Designing a minibinder against ATG10

The starting design is a 66-residue minibinder that lays two helices against the ubiquitin-like-conjugating enzyme ATG10 from Mucorineae. All structures and outcomes here are computed predictions, not measurements.

Target sequence: MSLSTQTEFEERLLSFYNDVNACALEPTKWSWETTATLFSKQSYLKKTAFVLLETRLNEAEADETVEEDQDPASAYALPAQQTVQLEHHIVYSTSYQVPVLYFRAFYLDGTPLSQDEIYQSIVPKSQQDVALSQSDHPLLGTPYWYIHPCQTRTAMETVQFEKQDYIKTWLSIFGPPVQCQLPLAMFLKS

Starting design: MSEEEEREEEEEKLIKSFFEYKFKLARQLREKIGKGNKEEDKTIASAAQYIEDYMREELRKVRRRR

Structure prediction before any mutation:
């Protein structure tokens, strides 16, 4: 199933927006964003969350013995985890006719995470071969990371789902590699 | 039945539905492997594997709470 137009995408996006934000278990809600130019108006979803990420000190050497030598007590002001502002955007790609998941990650002082830090702290250990790209956000014009959409149409044509569940299904596949999870309540059949 | 037992039962239903949904997606993705080009197969296989590993991790969390 493809989304031939921005309008079709926004219809599916609205269905997802209403469903996900109705789930009371998550404090983080998606916001509906609109970018308007003189001749066009395009909507997307944005979610901002503050997540506590582990400091990854060479996981192969982070056993109990090394842990005591590298305990925060030896440096004491160094946290074992850091708070990161994680921002996800669901944006339509006219070229691929599918959604694309853009994201950014910042420390609380506004410093962006590097590519190495993103793979170390955001991408799960089992998904380290995920191919992340960085380019200008199609609506905002500033750099964002994203999972390249070249495989998205094939995946969405493979799985079965109701039309209104497109974004839920898509995010269930492509969200986890970049810590974009759906609340459990989204998976109940009413 | 206590309120705690009702909450536990509802949570179990949510978790079961979550696993059923995710396993279905992973199976459908794996059925496509070998039918596309090499890059497509790699991406689909990685996505399916991550879904399965994520589900395993979530199952461990559920069992620890019991």
């Amino acid at each position: 199933m493809s989304l031939s137009t921005q309008t079709e995408f926004e219809e599916r996006l609205l269905s997802f927006y209403n469903d996900v934000n109705a789930c009371a278990l998550e404090p983080t809600k998606w916001s509906w964003e609109t970018t308007a130019t003189l001749f066009s108006k395009q909507s997307y979803l944005k979610k901002t969350a503050f997540v506590l990420l582990e400091t990854r000190l060479n996981e192969a050497e982070a056993d109990e013995t090394v842990e005591e030598d590298q305990d925060p007590a030896s440096a004491y002001a160094l946290p074992a985890q850091q708070t990161v502002q994680l921002e996800h955007h669901i944006v339509y790609s006219t070229s691929y006719q599918v959604p694309v998941l853009y994201f950014r990650a910042f420390y609380l002082d506004g410093t962006p995470l590097s590519q190495d830090e993103i793979y170390q702290s955001i991408v799960p250990k089992s998904q380290q071969d995920v191919a992340l790209s960085q380019s200008d956000h199609p609506l905002l014009g500033t750099p964002y990371w994203y999972i390249h959409p070249c495989q998205t149409r094939t995946a969405m044509e493979t799985v079965q789902f109701e039309k209104q569940d497109y974004i839920k299904t898509w995010l269930s596949i492509f969200g986890p590699p970049v810590q974009c999870q759906l609340p459990l309540a989204m998976f109940l059949k009413s | 039945m206590s309120e705690e037992e009702e909450r536990e039962e509802e949570e179990e239903k949510l978790i079961k539905s979550f696993f059923e949904y995710k396993f279905k997606l992973a199976r459908q993705l794996r059925e496509k492997i070998g039918k596309g080009n090499k890059e497509e197969d790699k991406t689909i296989a990685s996505a399916a594997q991550y879904i399965e590993d994520y589900m395993r991790e979530e199952l461990r969390k559920v069992r620890r709470r019991r």

On the binder's first helix, L14, S17, F18 and Y21 cover a patch around target L184, F187 and L188, while L25, Q28 and L29 gather at target V159. On its second helix, T43 meets target Q151, Y50 lies against target P176 and P177, and Y54 reaches target Q181. Every change below is to the binder and is made on the best design so far.

Q: Y21 rests against target K168, S172 and F187, while E40, on the second helix, grazes target Q151 and T154. Does Y21->H + E40->L tend to improve or spoil predicted binding?

A: It tends to spoil it badly, leaving no reliable bound arrangement. Histidine may cover too little of the tyrosine's patch, but the two changes cannot be separated.

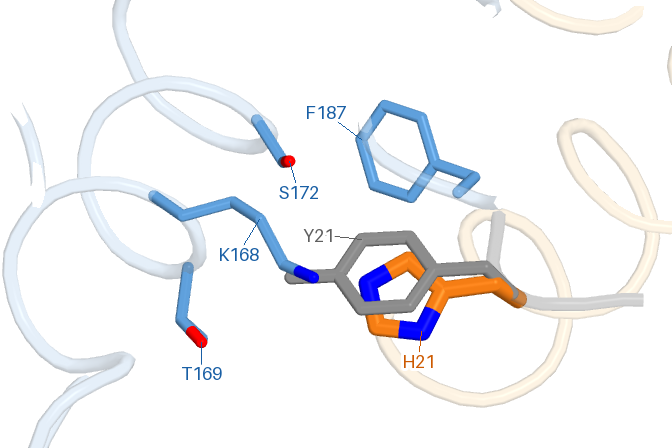
Y21->H, with the old side chain gray, the new one orange, and target K168, T169, S172 and F187 blue. Throughout, dashed lines are the polar contacts of just the one model drawn; some don't hold up in repeat predictions, and the text doesn't count them.

Q: K32 lies against target T158. Y50 contacts target P124, Q127, P176 and P177 and hydrogen-bonds to the P176 backbone. True or false: K32->Y + Y50->L would boost predicted affinity.

A: False; predicted affinity stays about level. Y32 still meets target T158, and L50 keeps target Q127 and P177, bonding to Q127 through its own backbone. The original tyrosine's bond seems dispensable.

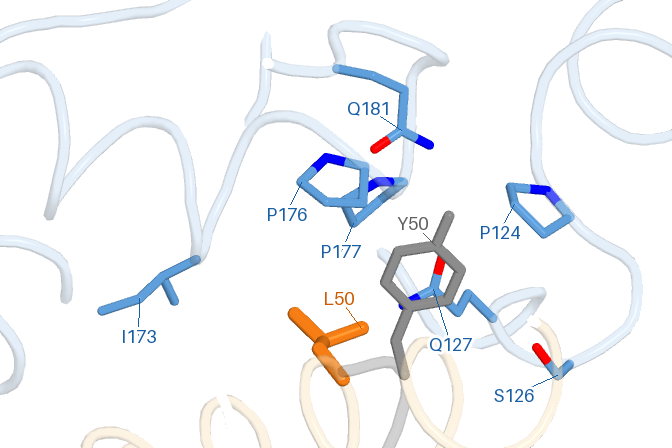
Y50->L beside target P124, Q127, P176 and P177.

Q: Q28 touches target V159 and hydrogen-bonds to the backbone of target Q160, while A47 brushes target I173. Does Q28->V + A47->G leave modelled binding better or worse?

A: Far worse, and the binder cannot be placed with confidence. Valine's side chain cannot hydrogen-bond, and glycine tends to loosen a helix, so either could be responsible.

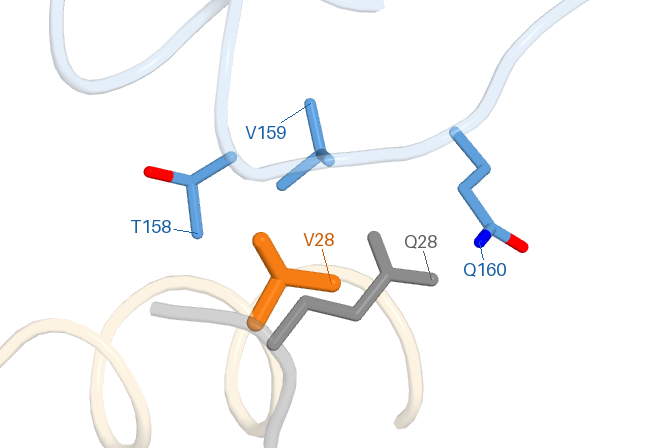
Q28->V overlaid on the earlier pose, near target T158, V159 and Q160.

Q: L25, on the first helix, leans on target V159. Is L25->W expected to improve or spoil binding?

A: It is expected to spoil it severely, and no dependable complex emerges. Tryptophan is hydrophobic like leucine, but its double ring is probably too bulky for this space.

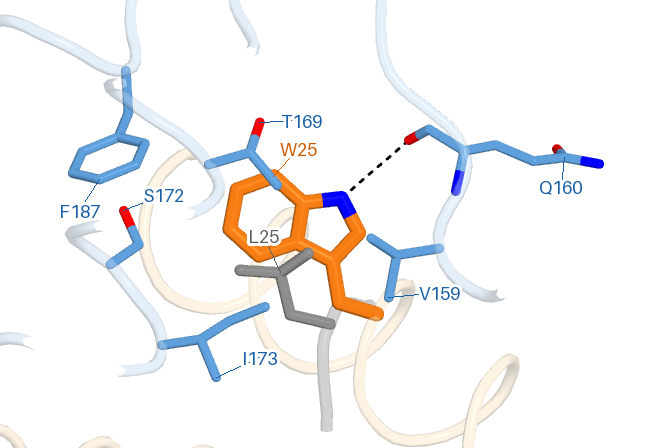
L25->W among target V159, T169, S172 and I173.

Q: True or false: L25->K, at the same contact with target V159, would raise predicted affinity.

A: False; predicted affinity falls sharply, and the binder's placement is uncertain. Lysine would bring a charge against a nonpolar surface, which is likely to be costly.

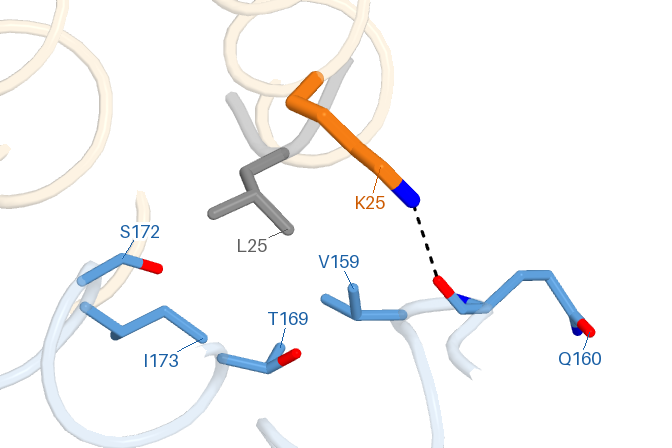
L25->K among target V159, Q160, T169 and I173.

Q: Y54, on the second helix, sits against target Q181. Tell me whether Y54->H makes predicted binding better or worse.

A: Far better, and this becomes the best design so far. H54 keeps target Q181 and adds target P176. Elsewhere, S17 gains target F187, Y50 gains target F174 and D53 gains target Q127. The smaller ring may let the binder settle closer.

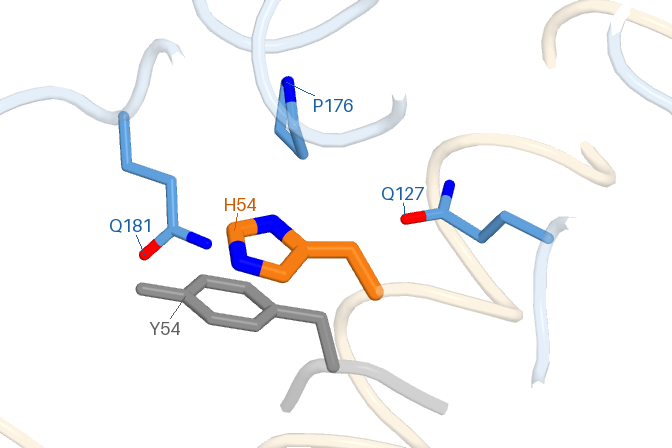
Y54->H beside target Q127, P176 and Q181.

Q: With H54 carried forward, K13 on the first helix only skims target L188. Does K13->I tend to improve or spoil computed binding?

A: It seems to do neither. I13 touches target L188 just as lightly, probably sitting too far out for a hydrophobic side chain to help.

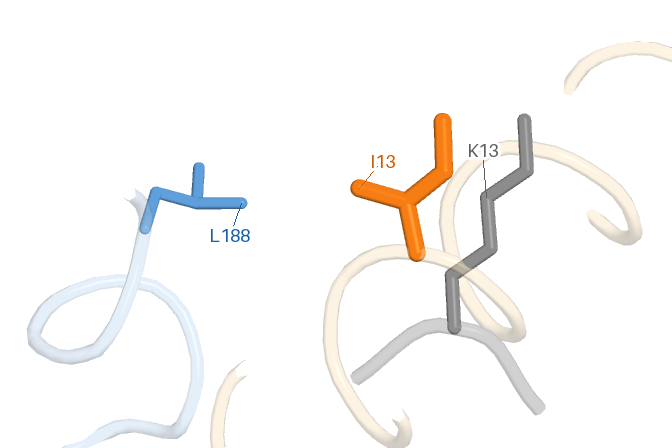
K13->I near target L188.

Q: Y21 contacts target K168, S172 and F187, and E40 now rests on target T154. True or false: Y21->S + E40->T would boost predicted affinity.

A: False; predicted affinity drops steeply, with no trustworthy pose. Serine would leave most of the ring's space empty, a plausible cause, although position 40 again changes alongside it.

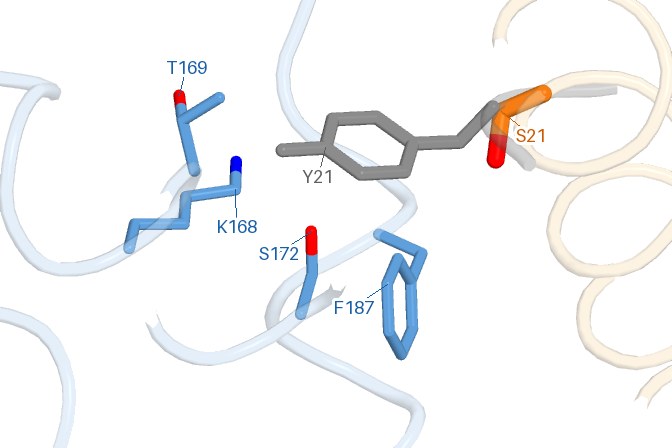
Y21->S overlaid on the earlier pose, with target K168, S172 and F187.

Q: Y21 has those same partners, and Q28 still holds target V159 and the Q160 backbone. Does Y21->K + Q28->L leave modelled binding better or worse?

A: Far worse, without a convincing bound structure. The pair removes both an aromatic surface and a hydrogen bond, and either loss might be enough.

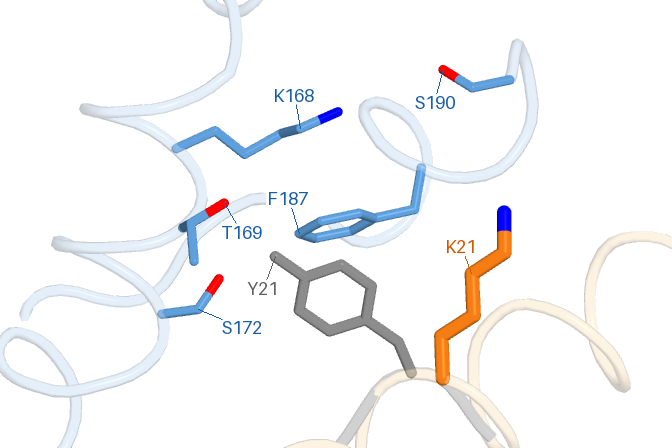
Y21->K near target K168, S172, F187 and S190.

Q: R60, late in the second helix, makes glancing contact with target S126. Is R60->Y predicted to improve or spoil binding?

A: Apparently neither. Y60 finds no lasting partner on the target, which suggests that this position lies outside the working interface.

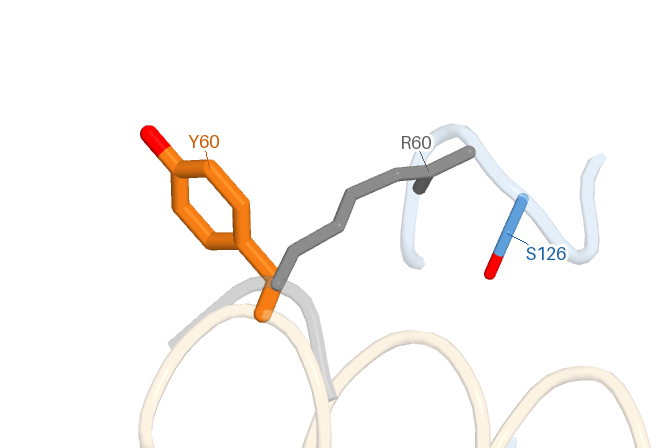
R60->Y near target S126.

Q: L25 still sits against target V159. True or false: L25->Y would increase computed affinity.

A: False; computed affinity goes far down. Y25 keeps target V159 and adds target T169, and H54 gains a hydrogen bond to target Q181, so the contacts do not explain the loss. As with tryptophan, the ring may fit poorly.

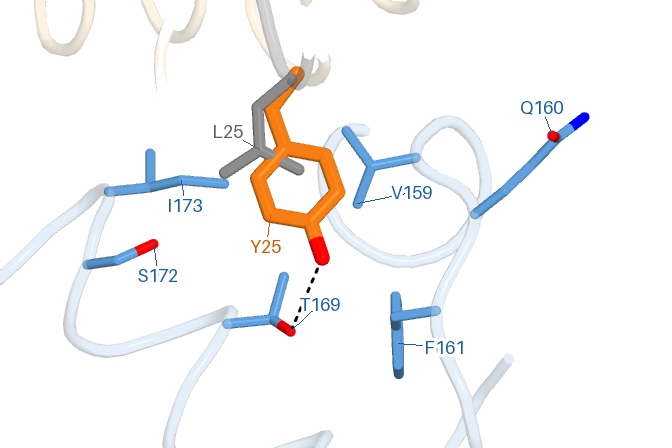
L25->Y among target V159, F161, T169 and I173.

Q: E57, on the second helix, only just reaches target S126. Tell me whether E57->N leaves predicted binding better or worse.

A: Neither; predicted binding looks about equal. N57 makes no consistent contact with the target, so the lost charge probably contributes little.

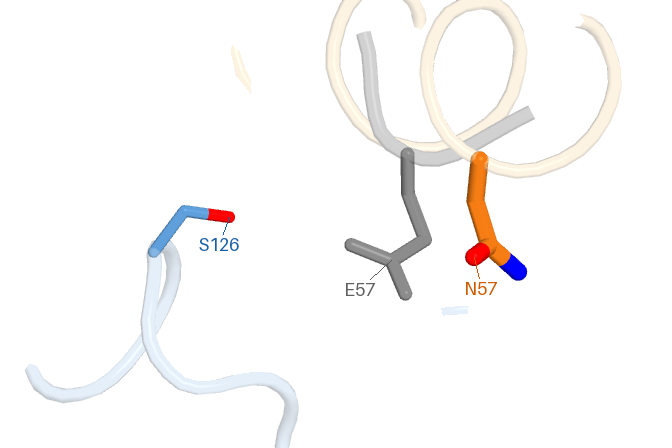
E57->N near target S126.

Q: On the first helix, L14 meets target L184 and L188, and L29 meets target T158 and V159. Does L14->E + L29->F tend to improve or spoil modelled binding?

A: It tends to improve it, and both changes are carried forward. E14 lies along target L184, A185 and L188, while F29 spans target A155, T158, V159 and I173. L25 gains target I173, and T43 gains target A155 and a hydrogen bond to target Q151, though D53 stops packing against target S126. Phenylalanine plausibly fills a hydrophobic hollow more fully, but neither change is tested alone.

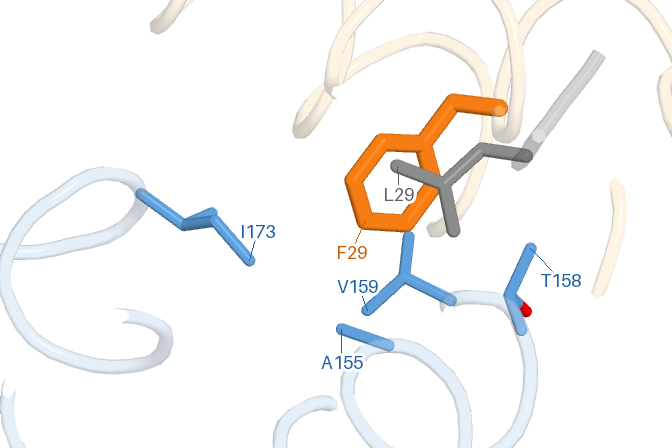
L29->F among target A155, T158, V159 and I173.

Q: H54 nestles against target P176 and Q181. True or false: H54->R would boost predicted affinity.

A: False; predicted affinity goes down. R54 keeps both partners and hydrogen-bonds to target Q181, while Y21 bonds to target T169 and S46 to target D129. However, T43 loses target A155 and Y50 loses target F174. Close packing may matter more than added bonds, with arginine, like tyrosine, too large to allow it.

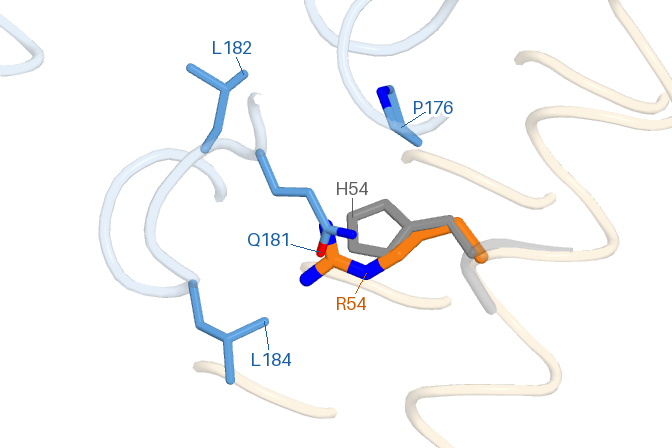
H54->R beside target P176, Q181, L182 and L184.

Q: K22 touches target F187 and hydrogen-bonds to the backbone of target S172. Does K22->Y leave computed binding better or worse than in the best design so far?

A: Neither; it looks about equal. Y22 preserves both interactions and also lies against target S172, to which Y21 now bonds. On the second helix, T43, Y50 and I51 lose target A155, F174 and I173 respectively, so gains and losses may cancel.

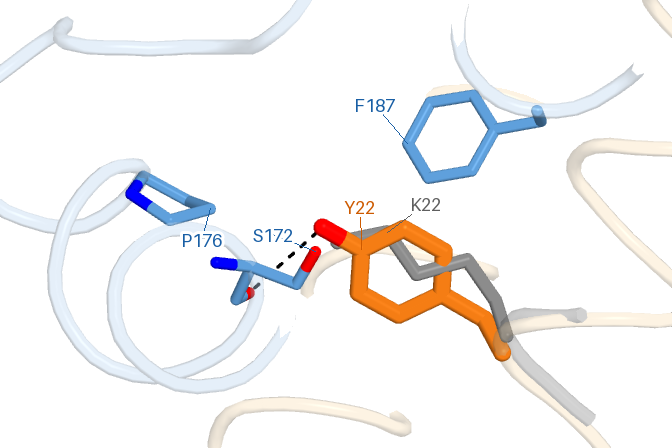
K22->Y beside target S172, P176 and F187.

Q: A45, on the second helix, has no regular contact with the target. Is A45->R expected to improve or spoil binding?

A: It seems to do neither. R45 also stays clear of the target, presumably leaving its charge in solvent.

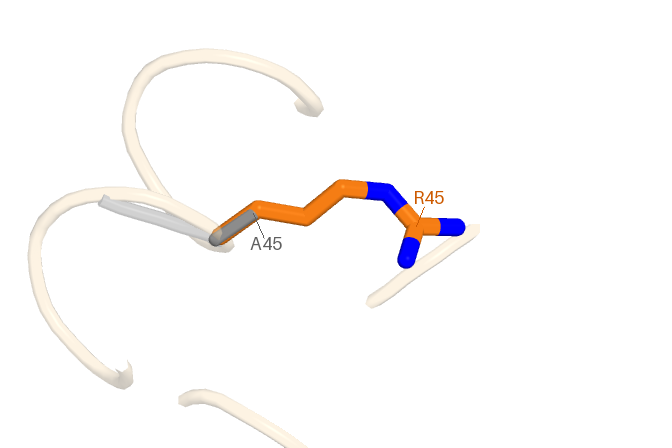
A45->R, with no target residue close enough to draw.

Q: Q28 engages target V159 and the Q160 backbone, and H54 meets target P176 and Q181. True or false: Q28->D + H54->R would raise predicted affinity.

A: False; predicted affinity falls greatly, and no credible pose remains. H54->R alone does less harm, which points to Q28->D for the further loss. Aspartate is shorter than glutamine and negatively charged, so it may fail to keep the backbone bond.

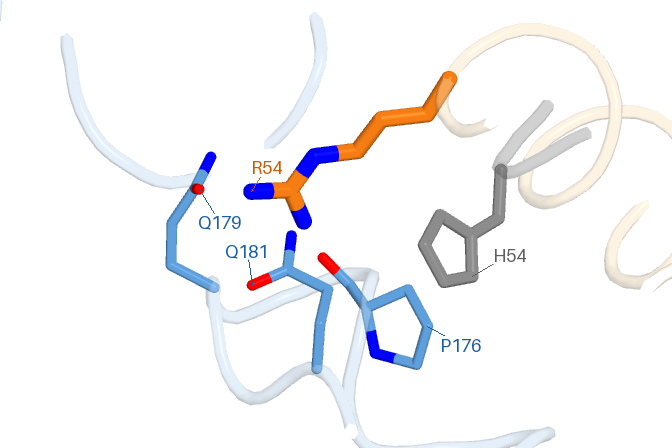
H54->R overlaid on the earlier pose, near target P176, Q179 and Q181.

Q: Y50 now rests on target Q127, F174 and P177. Tell me whether Y50->W makes modelled binding better or worse.

A: Neither; modelled binding is much the same. W50 keeps those partners, adds target D129 and V130, and hydrogen-bonds to D129, as does binder S46. D53 regains packing with target S126 but loses its bond to target Q127, while T43 loses target A155 and I51 loses target I173. The larger ring seems to trade some contacts for others.

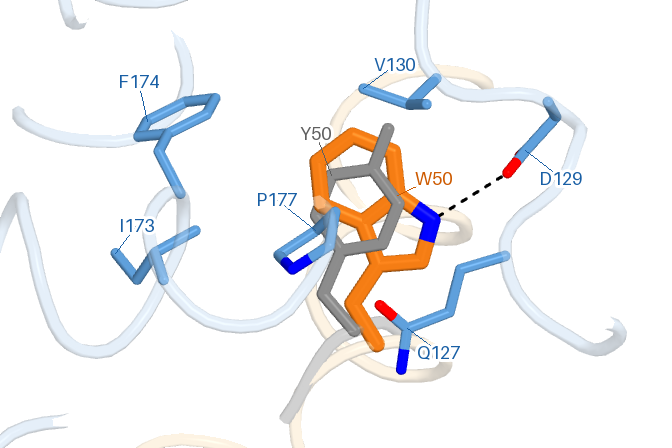
Y50->W among target Q127, D129, V130, F174 and P177.

The best design overall carries L14->E + L29->F + Y54->H. It is predicted to bind far better than the start, and its interface is modelled with confidence.

Final design: MSEEEEREEEEEKEIKSFFEYKFKLARQFREKIGKGNKEEDKTIASAAQYIEDHMREELRKVRRRR

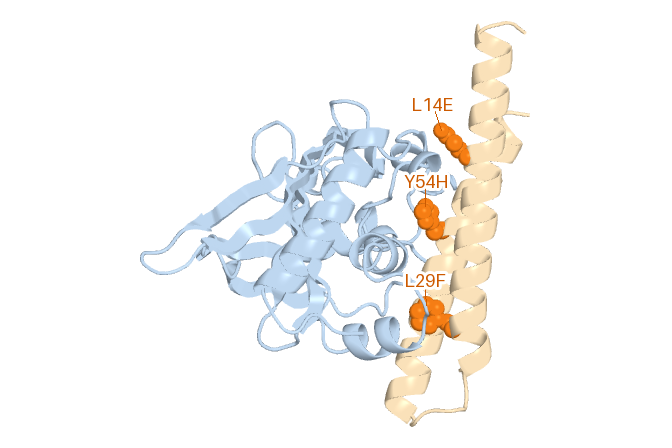
The final complex, with the target pale blue, the binder pale orange and the side chains that differ from the start as orange spheres.

The predictions favor a binder that fits hydrophobic side chains closely around target V159 and I173. That means leucine at binder position 25, avoiding large rings or lysine, and probably phenylalanine at 29, whose gain is seen only together with E14. They also favor keeping Y21 against target K168, S172 and F187, and Q28 bonded to the backbone of target Q160, though the evidence for both comes from paired changes.

On the second helix, they prefer a compact histidine at 54, beside target P176 and Q181, over tyrosine or arginine. Binder positions 22, 32 and 50 appear to accept other sizable side chains that preserve their main contacts, while the changes tried at outlying positions 13, 45, 57 and 60 offer no clear gain. Extra hydrogen bonds bring no predicted benefit when they come at the cost of packing against target A155 and F174.